# Reading a minibinder interface on a TerB family protein

The starting design was an 81-residue minibinder with three helices, set against a bacterial tellurite resistance protein of the TerB family, or possibly one domain of it.

Target sequence: MTMNLSERDKFNYFKNLAVIAIKNIHNLNKELLGYYANKLEISKTELEAISPDELLNYEFQQLDNNNFNLELLCDAVTIVCSKGEGNVDEKQYLACVELAGVLNYNQQTVDKTIENFFEISRKRNQKIINRDINFV

Starting binder sequence: MSANEKKRAKLDKKIEEAAKSDTPEGQKEVARALLQLILVYYDEFSDTKPYDSAKLAIELRKLRRKEFKGNGNGKDADDDQ

This is the structural model for those sequences.
């Protein structure tokens, strides 16, 4: 599904996610950030214009079109959880809670979303393992 | 090793080395290398081949949307003001 975000919302969507990701570079899902930049249709020239200081000093911002707040929260949780193997980095978790607050969600919503991510991840991993076992 | 694999390896190494420093300069180098690494992955993506983590994100969005619709107001918890 293509999200119809304004140019401003595209950049804030991406920067909110990048700020969360950078909180722990050892648990950093770089490929997912590249995927989001591409799917948000941020051009390479526009991406190149983002400075390191802009990212380091970025404060979380609500989107003008807040109909996508839930997707943004889900994407943030995916970034935090996808490399953690069942563990969540404390700095990234606190950043997710802070972003959630900006998006008018509480901590319980973050915790439920994390639980759902790991349920989905476990089911997907079991499905892959079963498929490999059943091949010749 | 492909040119992109070599670029990713160099940038990952830069991030690891810069992250050992707890200085503003080290943090700046991490951010710089991350932005460069995002550009490498940006070129690798097309609409035809999402990574496994992208597929997990899609599934999570669908599940949370269904649960919010089932509850009728999951994202509206603060709307009672």
């Amino acid at each position: 599904m293509t999200m119809n975000l304004s140019e401003r919302d595209k950049f804030n969507y991406f920067k909110n996610l990048a700020v969360i990701a950078i909180k722990n570079i050892h648990n950093l899902n770089k490929e997912l950030l590249g995927y989001y930049a591409n799917k948000l249709e941020i051009s390479k020239t526009e991406l190149e214009a983002i400075s390191p200081d802009e990212l380091l000093n970025y404060e979380f911002q609500q989107l003008d079109n807040n109909n996508f707040n839930l997707e943004l929260l889900c994407d943030a949780v995916t970034i935090v959880c996808s490399k953690g193997e069942g563990n969540v980095d404390e700095k990234q978790y606190l950043a997710c809670v802070e972003l959630a607050g900006v998006l008018n969600y509480n901590q319980q919503t973050v915790d439920k979303t994390i639980e759902n991510f790991f349920e989905i991840s476990r089911k997907r991993n079991q499905k892959i393992i079963n498929r490999d076992i059943n091949f010749v | 090793m492909s040119a992109n694999e070599k670029k990713r390896a160099k940038l990952d190494k830069k991030i690891e080395e810069a992250a050992k420093s707890d200085t503003p300069e080290g943090q700046k180098e991490v951010a710089r290398a991350l932005l460069q690494l995002i550009l490498v992955y940006y070129d690798e993506f097309s609409d035809t081949k999402p990574y496994d983590s992208a597929k997990l994100a899609i599934e999570l969005r669908k599940l949370r949307r269904k649960e919010f619709k089932g509850n009728g107001n999951g994202k509206d918890a603060d709307d009672d003001q």

The binder's first helix touched target Ile25 and Lys30. Its second laid hydrophobic side chains against target Phe14, Ile22, Leu33, Pro52 and Leu56, and the following loop crossed target Tyr35. The third helix covered target Leu70, Cys74, Phe117 and Ile120, with salt bridges nearby.

All structures and binding effects here were predicted by a model, and none is an experimental finding. Mutations always refer to the binder, and each variant was built on and compared with the current lead, initially the starting design.

## 1. V30I, A31K and L60M

This combination was predicted to be severely damaging, and the starting design remained the lead. No reliable pose emerged, so the new contacts are unknown. Binder Ala31 had faced target Pro52 and Leu56, where a long, charged lysine may fit poorly, but the other mutations also disturbed hydrophobic contacts.

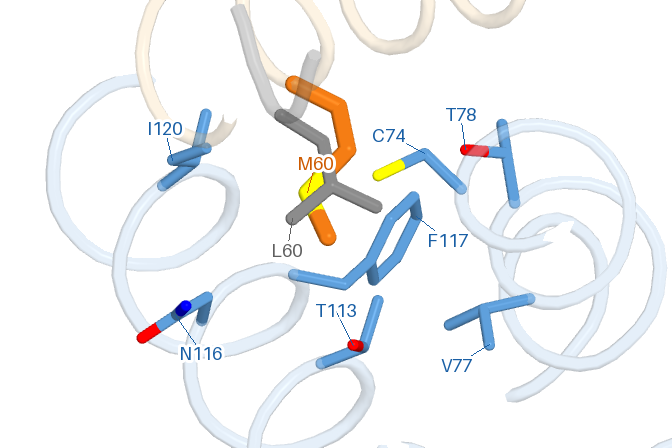
L60M beside target Cys74, Val77 and Phe117, with the old side chain gray, the new one orange and target residues blue. In every panel, a dashed line is a polar contact in that particular model; the description keeps to bonds found in a majority of the models.

## 2. L63Q

L63Q was predicted to be harmless but brought no gain, and was not kept. Glutamine rested against target Asn116 and Ile120 as leucine had, suggesting that this third-helix position need not be strictly hydrophobic.

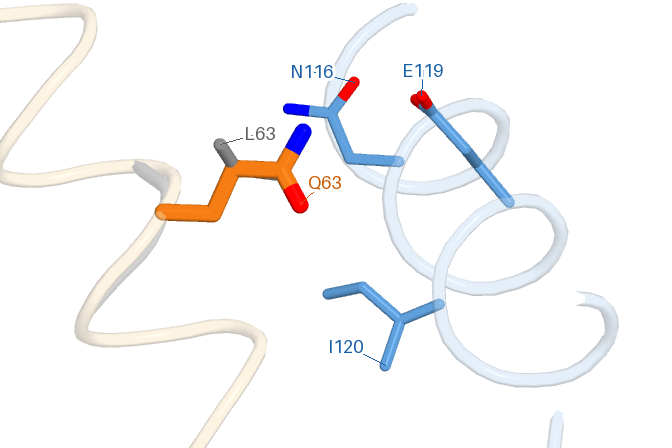
L63Q with target Asn116, Glu119 and Ile120.

## 3. R32Y, L60T and R64Y

The calculation disfavored this variant, and it was dropped. Binder Leu60 had nestled among target Cys74, Val77, Thr113, Asn116, Phe117 and Ile120, whereas the shorter threonine only grazed the last two. Binder Tyr64 lost arginine's hydrogen bond to target Asn116, while Tyr32 still met target Pro52. Poorer filling by the third helix is a plausible cause.

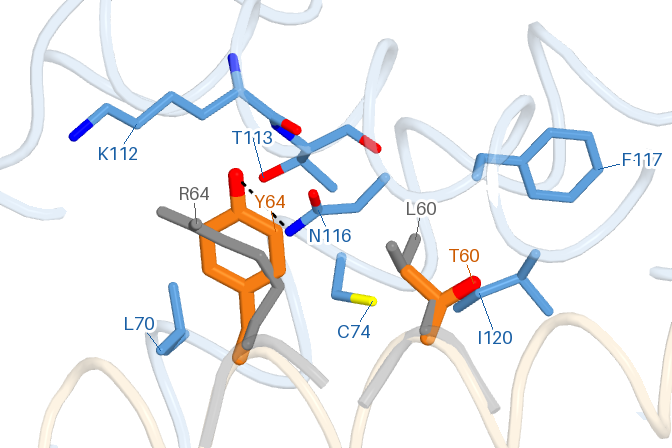
R64Y and L60T near target Thr113, Asn116 and Phe117.

## 4. E59Q

Predicted affinity was essentially unchanged by E59Q, so the lead stood. Both side chains lay against target Ile120, and the negative charge at this third-helix position appeared dispensable.

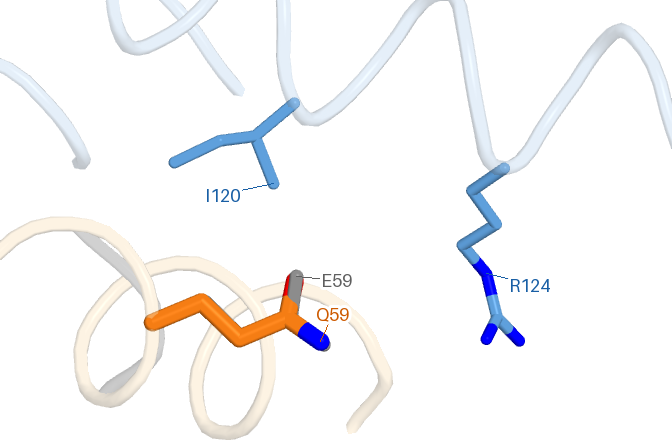
E59Q with target Ile120 and Arg124.

## 5. Y41R, L56G and L60Y

Predicted affinity decreased sharply, and the variant was discarded. The model could not place the binder with confidence. Glycine removed the side chain that had met target Phe117 and tends to destabilize helices, while tyrosine may have crowded the site around target Cys74. Binder Tyr41's ring was also gone, so the cause stayed unresolved.

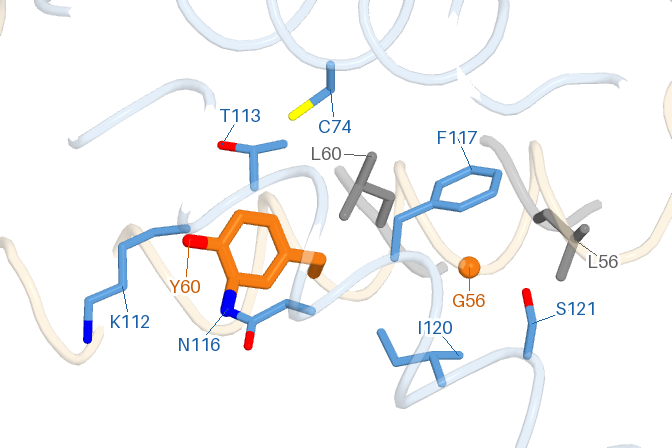
L60Y and L56G near target Cys74, Phe117 and Ile120.

## 6. Y42R, Y51N and A57L

These mutations were predicted to be tolerated, without benefit, and were not adopted. Binder Arg42 exchanged tyrosine's contacts with target Lys44 and Leu47 for one with Gly34. In the loop, binder Asn51 hardly reached target Glu31, while binder Leu57 extended beyond target Thr78 to Tyr36 and Asp75. Gains and losses may have cancelled.

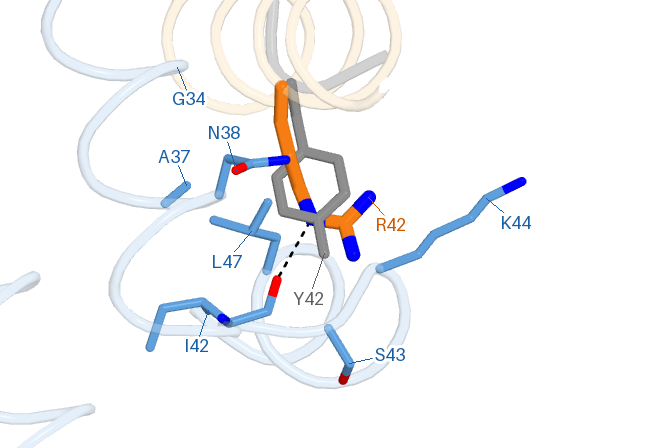
Y42R among target Gly34, Ala37, Asn38 and Ile42.

## 7. L34F, I38W and Y41K

This variant was strongly disfavored by the calculation and was set aside. On the second helix, Phe34 additionally reached target Ala18 and Ala21, Trp38 reached target Tyr36 and Ala37, and Lys41 formed a salt bridge with target Glu31. The added contacts did not explain the loss, though the larger rings may have strained the fit.

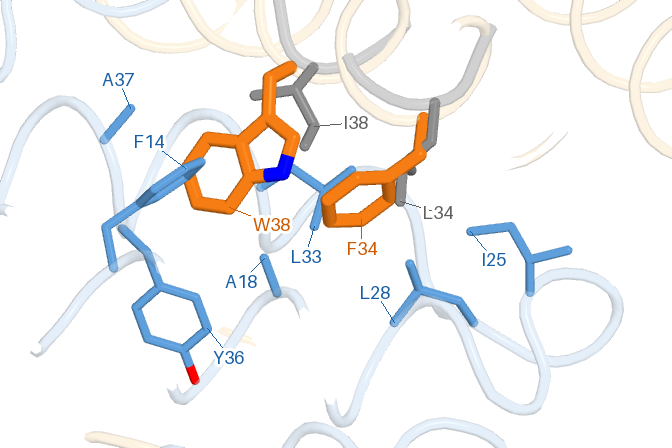
L34F and I38W near target Phe14, Leu28 and Leu33.

## 8. Y42R

Alone, Y42R was predicted to be helpful, and it became the current lead. Near the end of the second helix, arginine kept tyrosine's hydrogen bond to the backbone of target Ile42, added a backbone hydrogen bond with target Asn38 and lay against target Gly34 and Ala37. A flexible hydrogen-bond donor seemed to suit this site, even though binder Asp43 lost its salt bridge to target Lys44. By inference, the companion mutations in variant 6 had together masked the benefit.

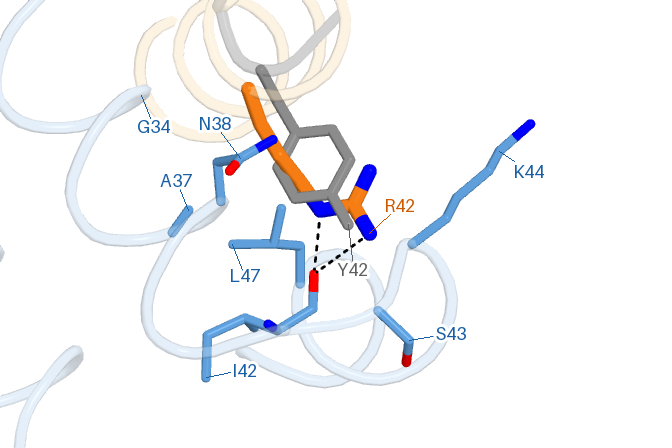
Y42R with target Gly34, Asn38, Ile42 and Lys44.

## 9. R32Q, L39A and D79S

Predicted affinity increased, and all three mutations joined the lead. Binder Gln32 only brushed target Pro52, and Ala39 kept leucine's contact with target Lys44 but not Leu47. In the binder's tail, Ser79 lightly touched target Asn106 and Gln108, and Asp78 gained a backbone hydrogen bond with the latter. The tail may have helped, but no mutation was isolated.

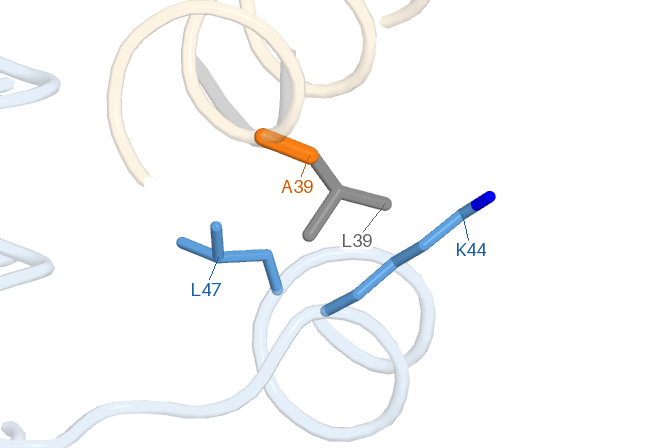
L39A with target Lys44 and Leu47.

## 10. Q32L, A39G and A54L

This set was predicted to be harmful and was not retained. Binder Leu32 remained marginal to target Pro52, and Gly39 loosened the contact with target Lys44. Binder Leu54 added target Leu32 to alanine's contact with Tyr35, but binder Tyr51 lost touch with that ring. Local crowding or a glycine-weakened helix could account for the decline.

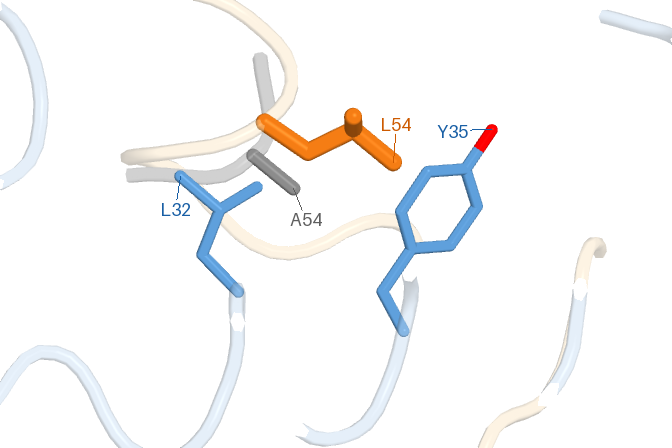
A54L with target Leu32 and Tyr35.

## 11. R42T, F45H and A54I

The calculation strongly disfavored these mutations, leaving the lead unchanged. Binder Thr42 hydrogen-bonded to the backbone of target Gly34 but no longer reached target Ile42. His45 gave up phenylalanine's packing against target Tyr35 and Lys39, and binder Asp47 lost its salt bridge to that lysine. With Ile54 still on target Tyr35, the losses around the binder's loop seemed the likelier cause.

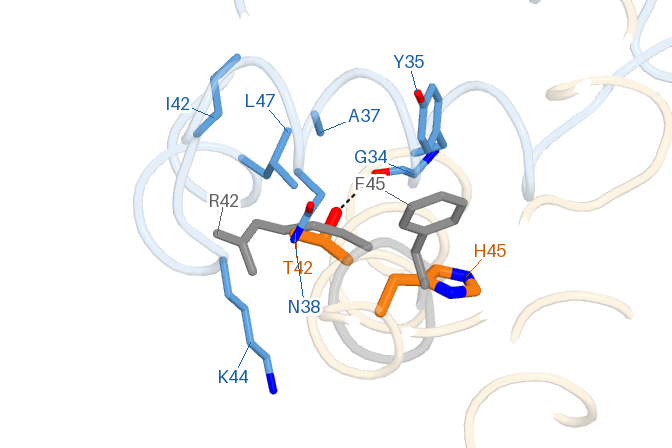
R42T and F45H near target Tyr35, Asn38 and Ile42.

## 12. S46A

S46A was predicted to be damaging and was rejected. This loop serine had no stable target contact, and alanine only skimmed target Asn38, so direct contacts explained little. Neighboring binder Phe45 lost target Lys39, hinting that serine helped shape the loop.

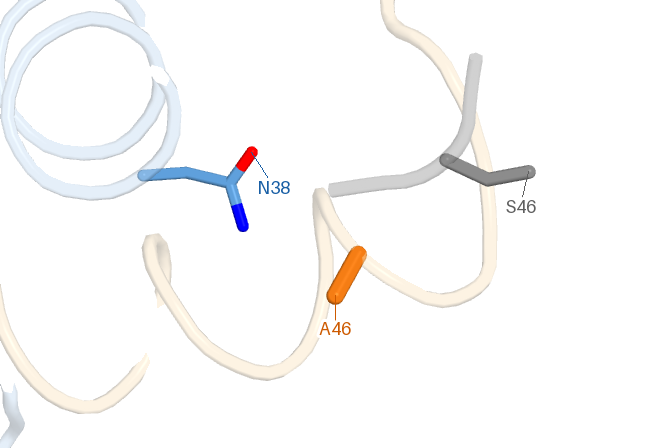
S46A beside target Asn38.

## 13. K28R, I38V and D78A

This variant was predicted to be advantageous and became the current lead. Binder Arg28 preserved lysine's salt bridge to target Asp53 and also packed against that residue. The smaller Val38 still met target Phe14, Leu33 and Leu47, while binder Leu34 and Leu35 gained target Leu33 and Phe14, respectively. Ala78 gave up aspartate's tail contacts. The second helix may have seated better, although credit could not be divided.

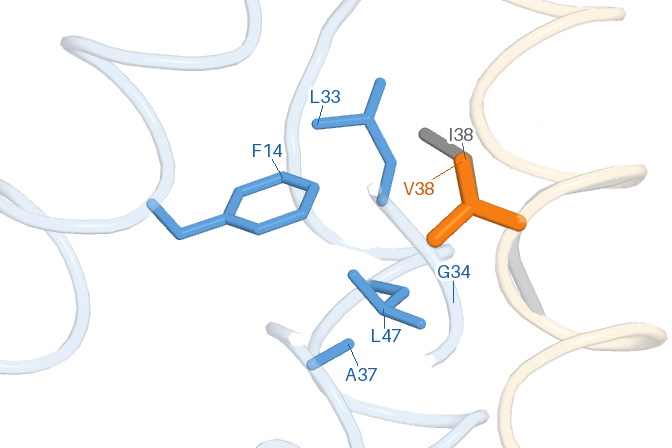
I38V among target Phe14, Leu33 and Leu47.

## 14. Y41E

Predicted affinity decreased with Y41E, which was not carried forward. Like tyrosine, glutamate lay against target Lys30 and Glu31, but it brought a negative charge close to the latter. Repulsion and the loss of the broad ring probably both mattered.

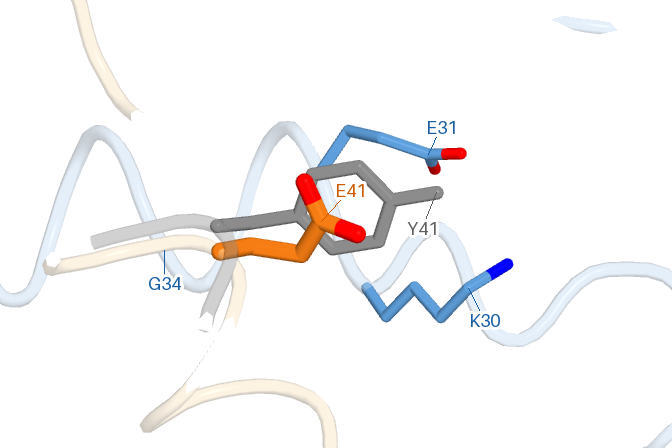
Y41E with target Lys30, Glu31 and Gly34.

## 15. A31R, D43G and R61N

The calculation disfavored this trio, and the lead held. Binder Arg61 had formed a salt bridge with target Asp75 and a hydrogen bond with target Tyr35. The short, neutral asparagine made neither, a likely cost. Binder Arg31 reached beyond target Pro52 to Ile22, Leu55 and Leu56, bringing charge to a hydrophobic surface, while position 43 stayed peripheral.

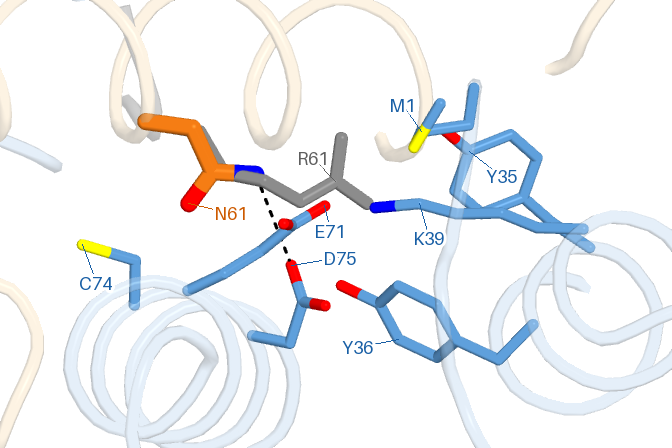
R61N near target Tyr35, Glu71 and Asp75.

## 16. Q27K

Q27K was predicted to be tolerated, with no advantage, and was left out. Lysine leaned on target Leu56 as glutamine had, so the added charge appeared to matter little here, early in the second helix.

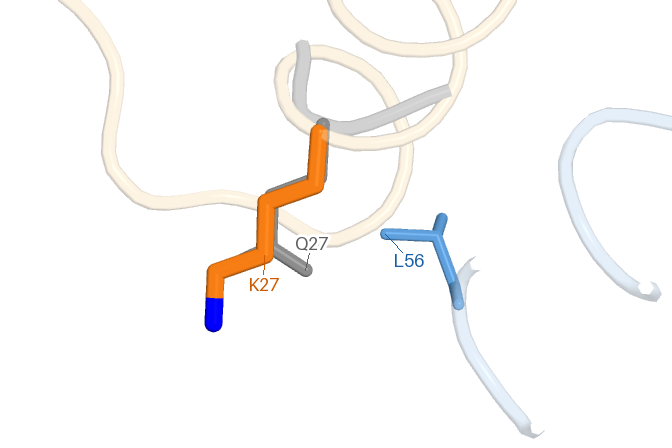
Q27K with target Leu56.

## 17. Y41E, F45A and A77L

Together these were predicted to be harmful, and none was kept. Binder Glu41 again sat near the like-charged target Glu31, and Ala45 retained target Asn38 but lost Tyr35 and Lys39. Binder Leu77 settled against target Tyr105 and Asn106. Since Y41E was disfavored alone, the effects of the other two remained uncertain.

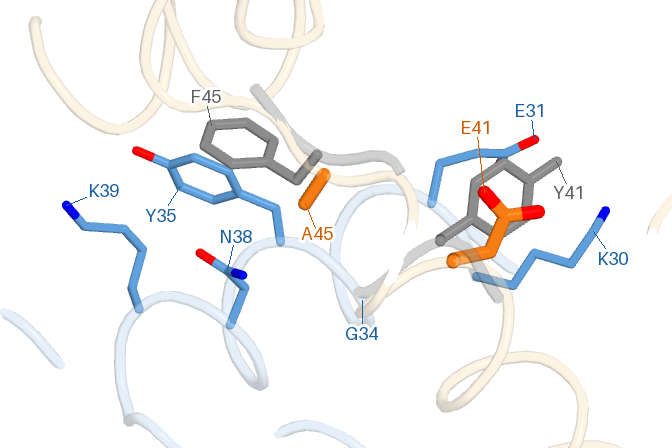
Y41E and F45A near target Glu31, Tyr35 and Lys39.

## 18. E44D, F45A and S53A

Predicted affinity decreased steeply, so the lead was retained. Binder Ala45 again kept only target Asn38. Position 44 had no lasting target contact before or after, and position 53 still met target Leu32. The missing ring probably contributed, but variant 17 also lacked it and fell less, so the contacts did not explain the size of the drop.

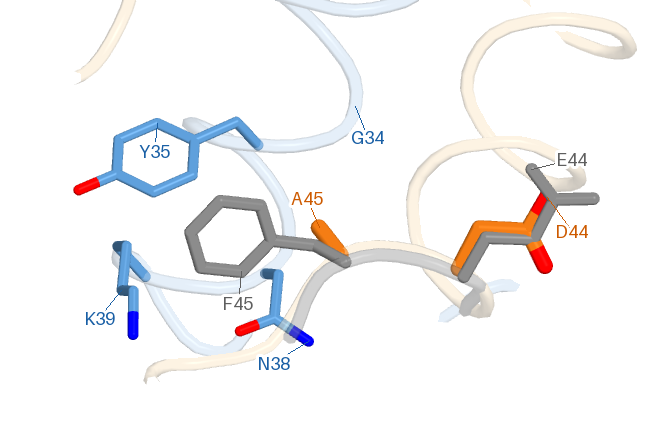
F45A and E44D near target Tyr35, Asn38 and Lys39.

## 19. Q32M, L60W and R61H

This combination was predicted to be damaging and was not adopted. Binder Trp60 kept most of leucine's partners but lost target Asn116. His61 hydrogen-bonded to target Glu71, giving up arginine's bonds to Asp75 and Tyr35, while Met32 stayed on target Pro52. The lost salt bridge and the bulky indole were both plausible causes.

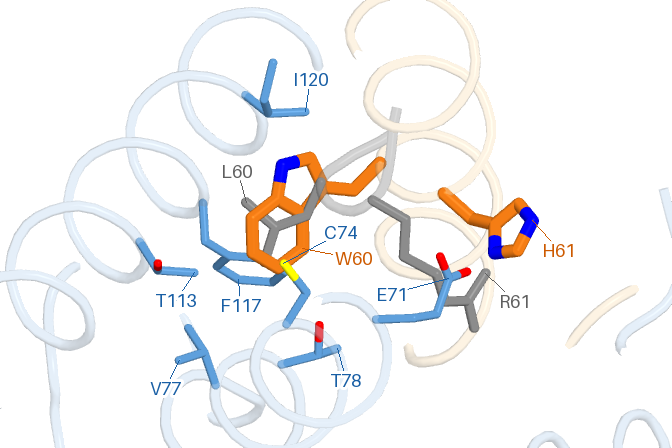
L60W and R61H near target Glu71, Cys74 and Phe117.

## What the predictions favored

The best design was variant 13, carrying K28R, R32Q, I38V, L39A, Y42R, D78A and D79S. The calculation favored it strongly over the start, and its interface was confidently modelled.

Final binder sequence: MSANEKKRAKLDKKIEEAAKSDTPEGQREVAQALLQLVAVYRDEFSDTKPYDSAKLAIELRKLRRKEFKGNGNGKDAASDQ

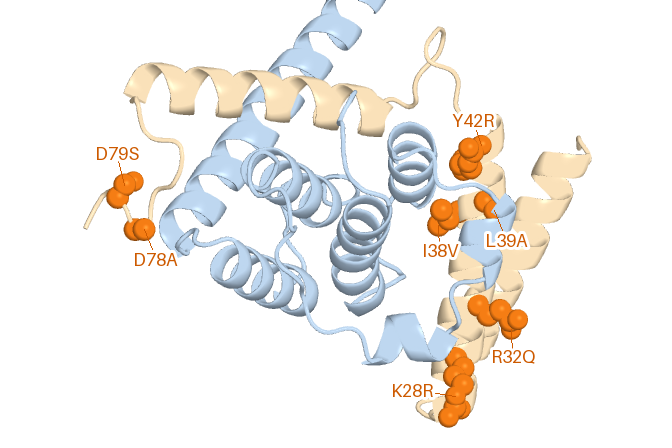
The final complex, with the target pale blue, the binder pale orange and side chains that differ from the start as orange spheres.

Along the second helix, the predictions favored modest aliphatic side chains at binder positions 30, 31, 34, 35 and 38, facing the surface formed by target Phe14, Ile22, Leu33 and Pro52. Binder Arg28 paired with target Asp53. The clearest single preferences were for binder Arg42 reaching the backbone of target Ile42, Tyr41 rather than glutamate beside target Glu31, and Ser46 rather than alanine in the loop.

Evidence from combined mutations was less certain. It favored keeping binder Phe45 over target Tyr35 and Lys39, Leu60 between target Cys74 and Phe117, Arg61 paired with target Asp75, and Arg64 hydrogen-bonded to target Thr113 and Asn116. Binder positions 27, 59 and 63 tolerated the polar replacements tried.

The predictions argued against variants that put large rings into already packed sites, introduced glycine into helices or shortened the arginines that made polar contacts. This target appeared to reward a close fit and well-placed polar groups more than added bulk.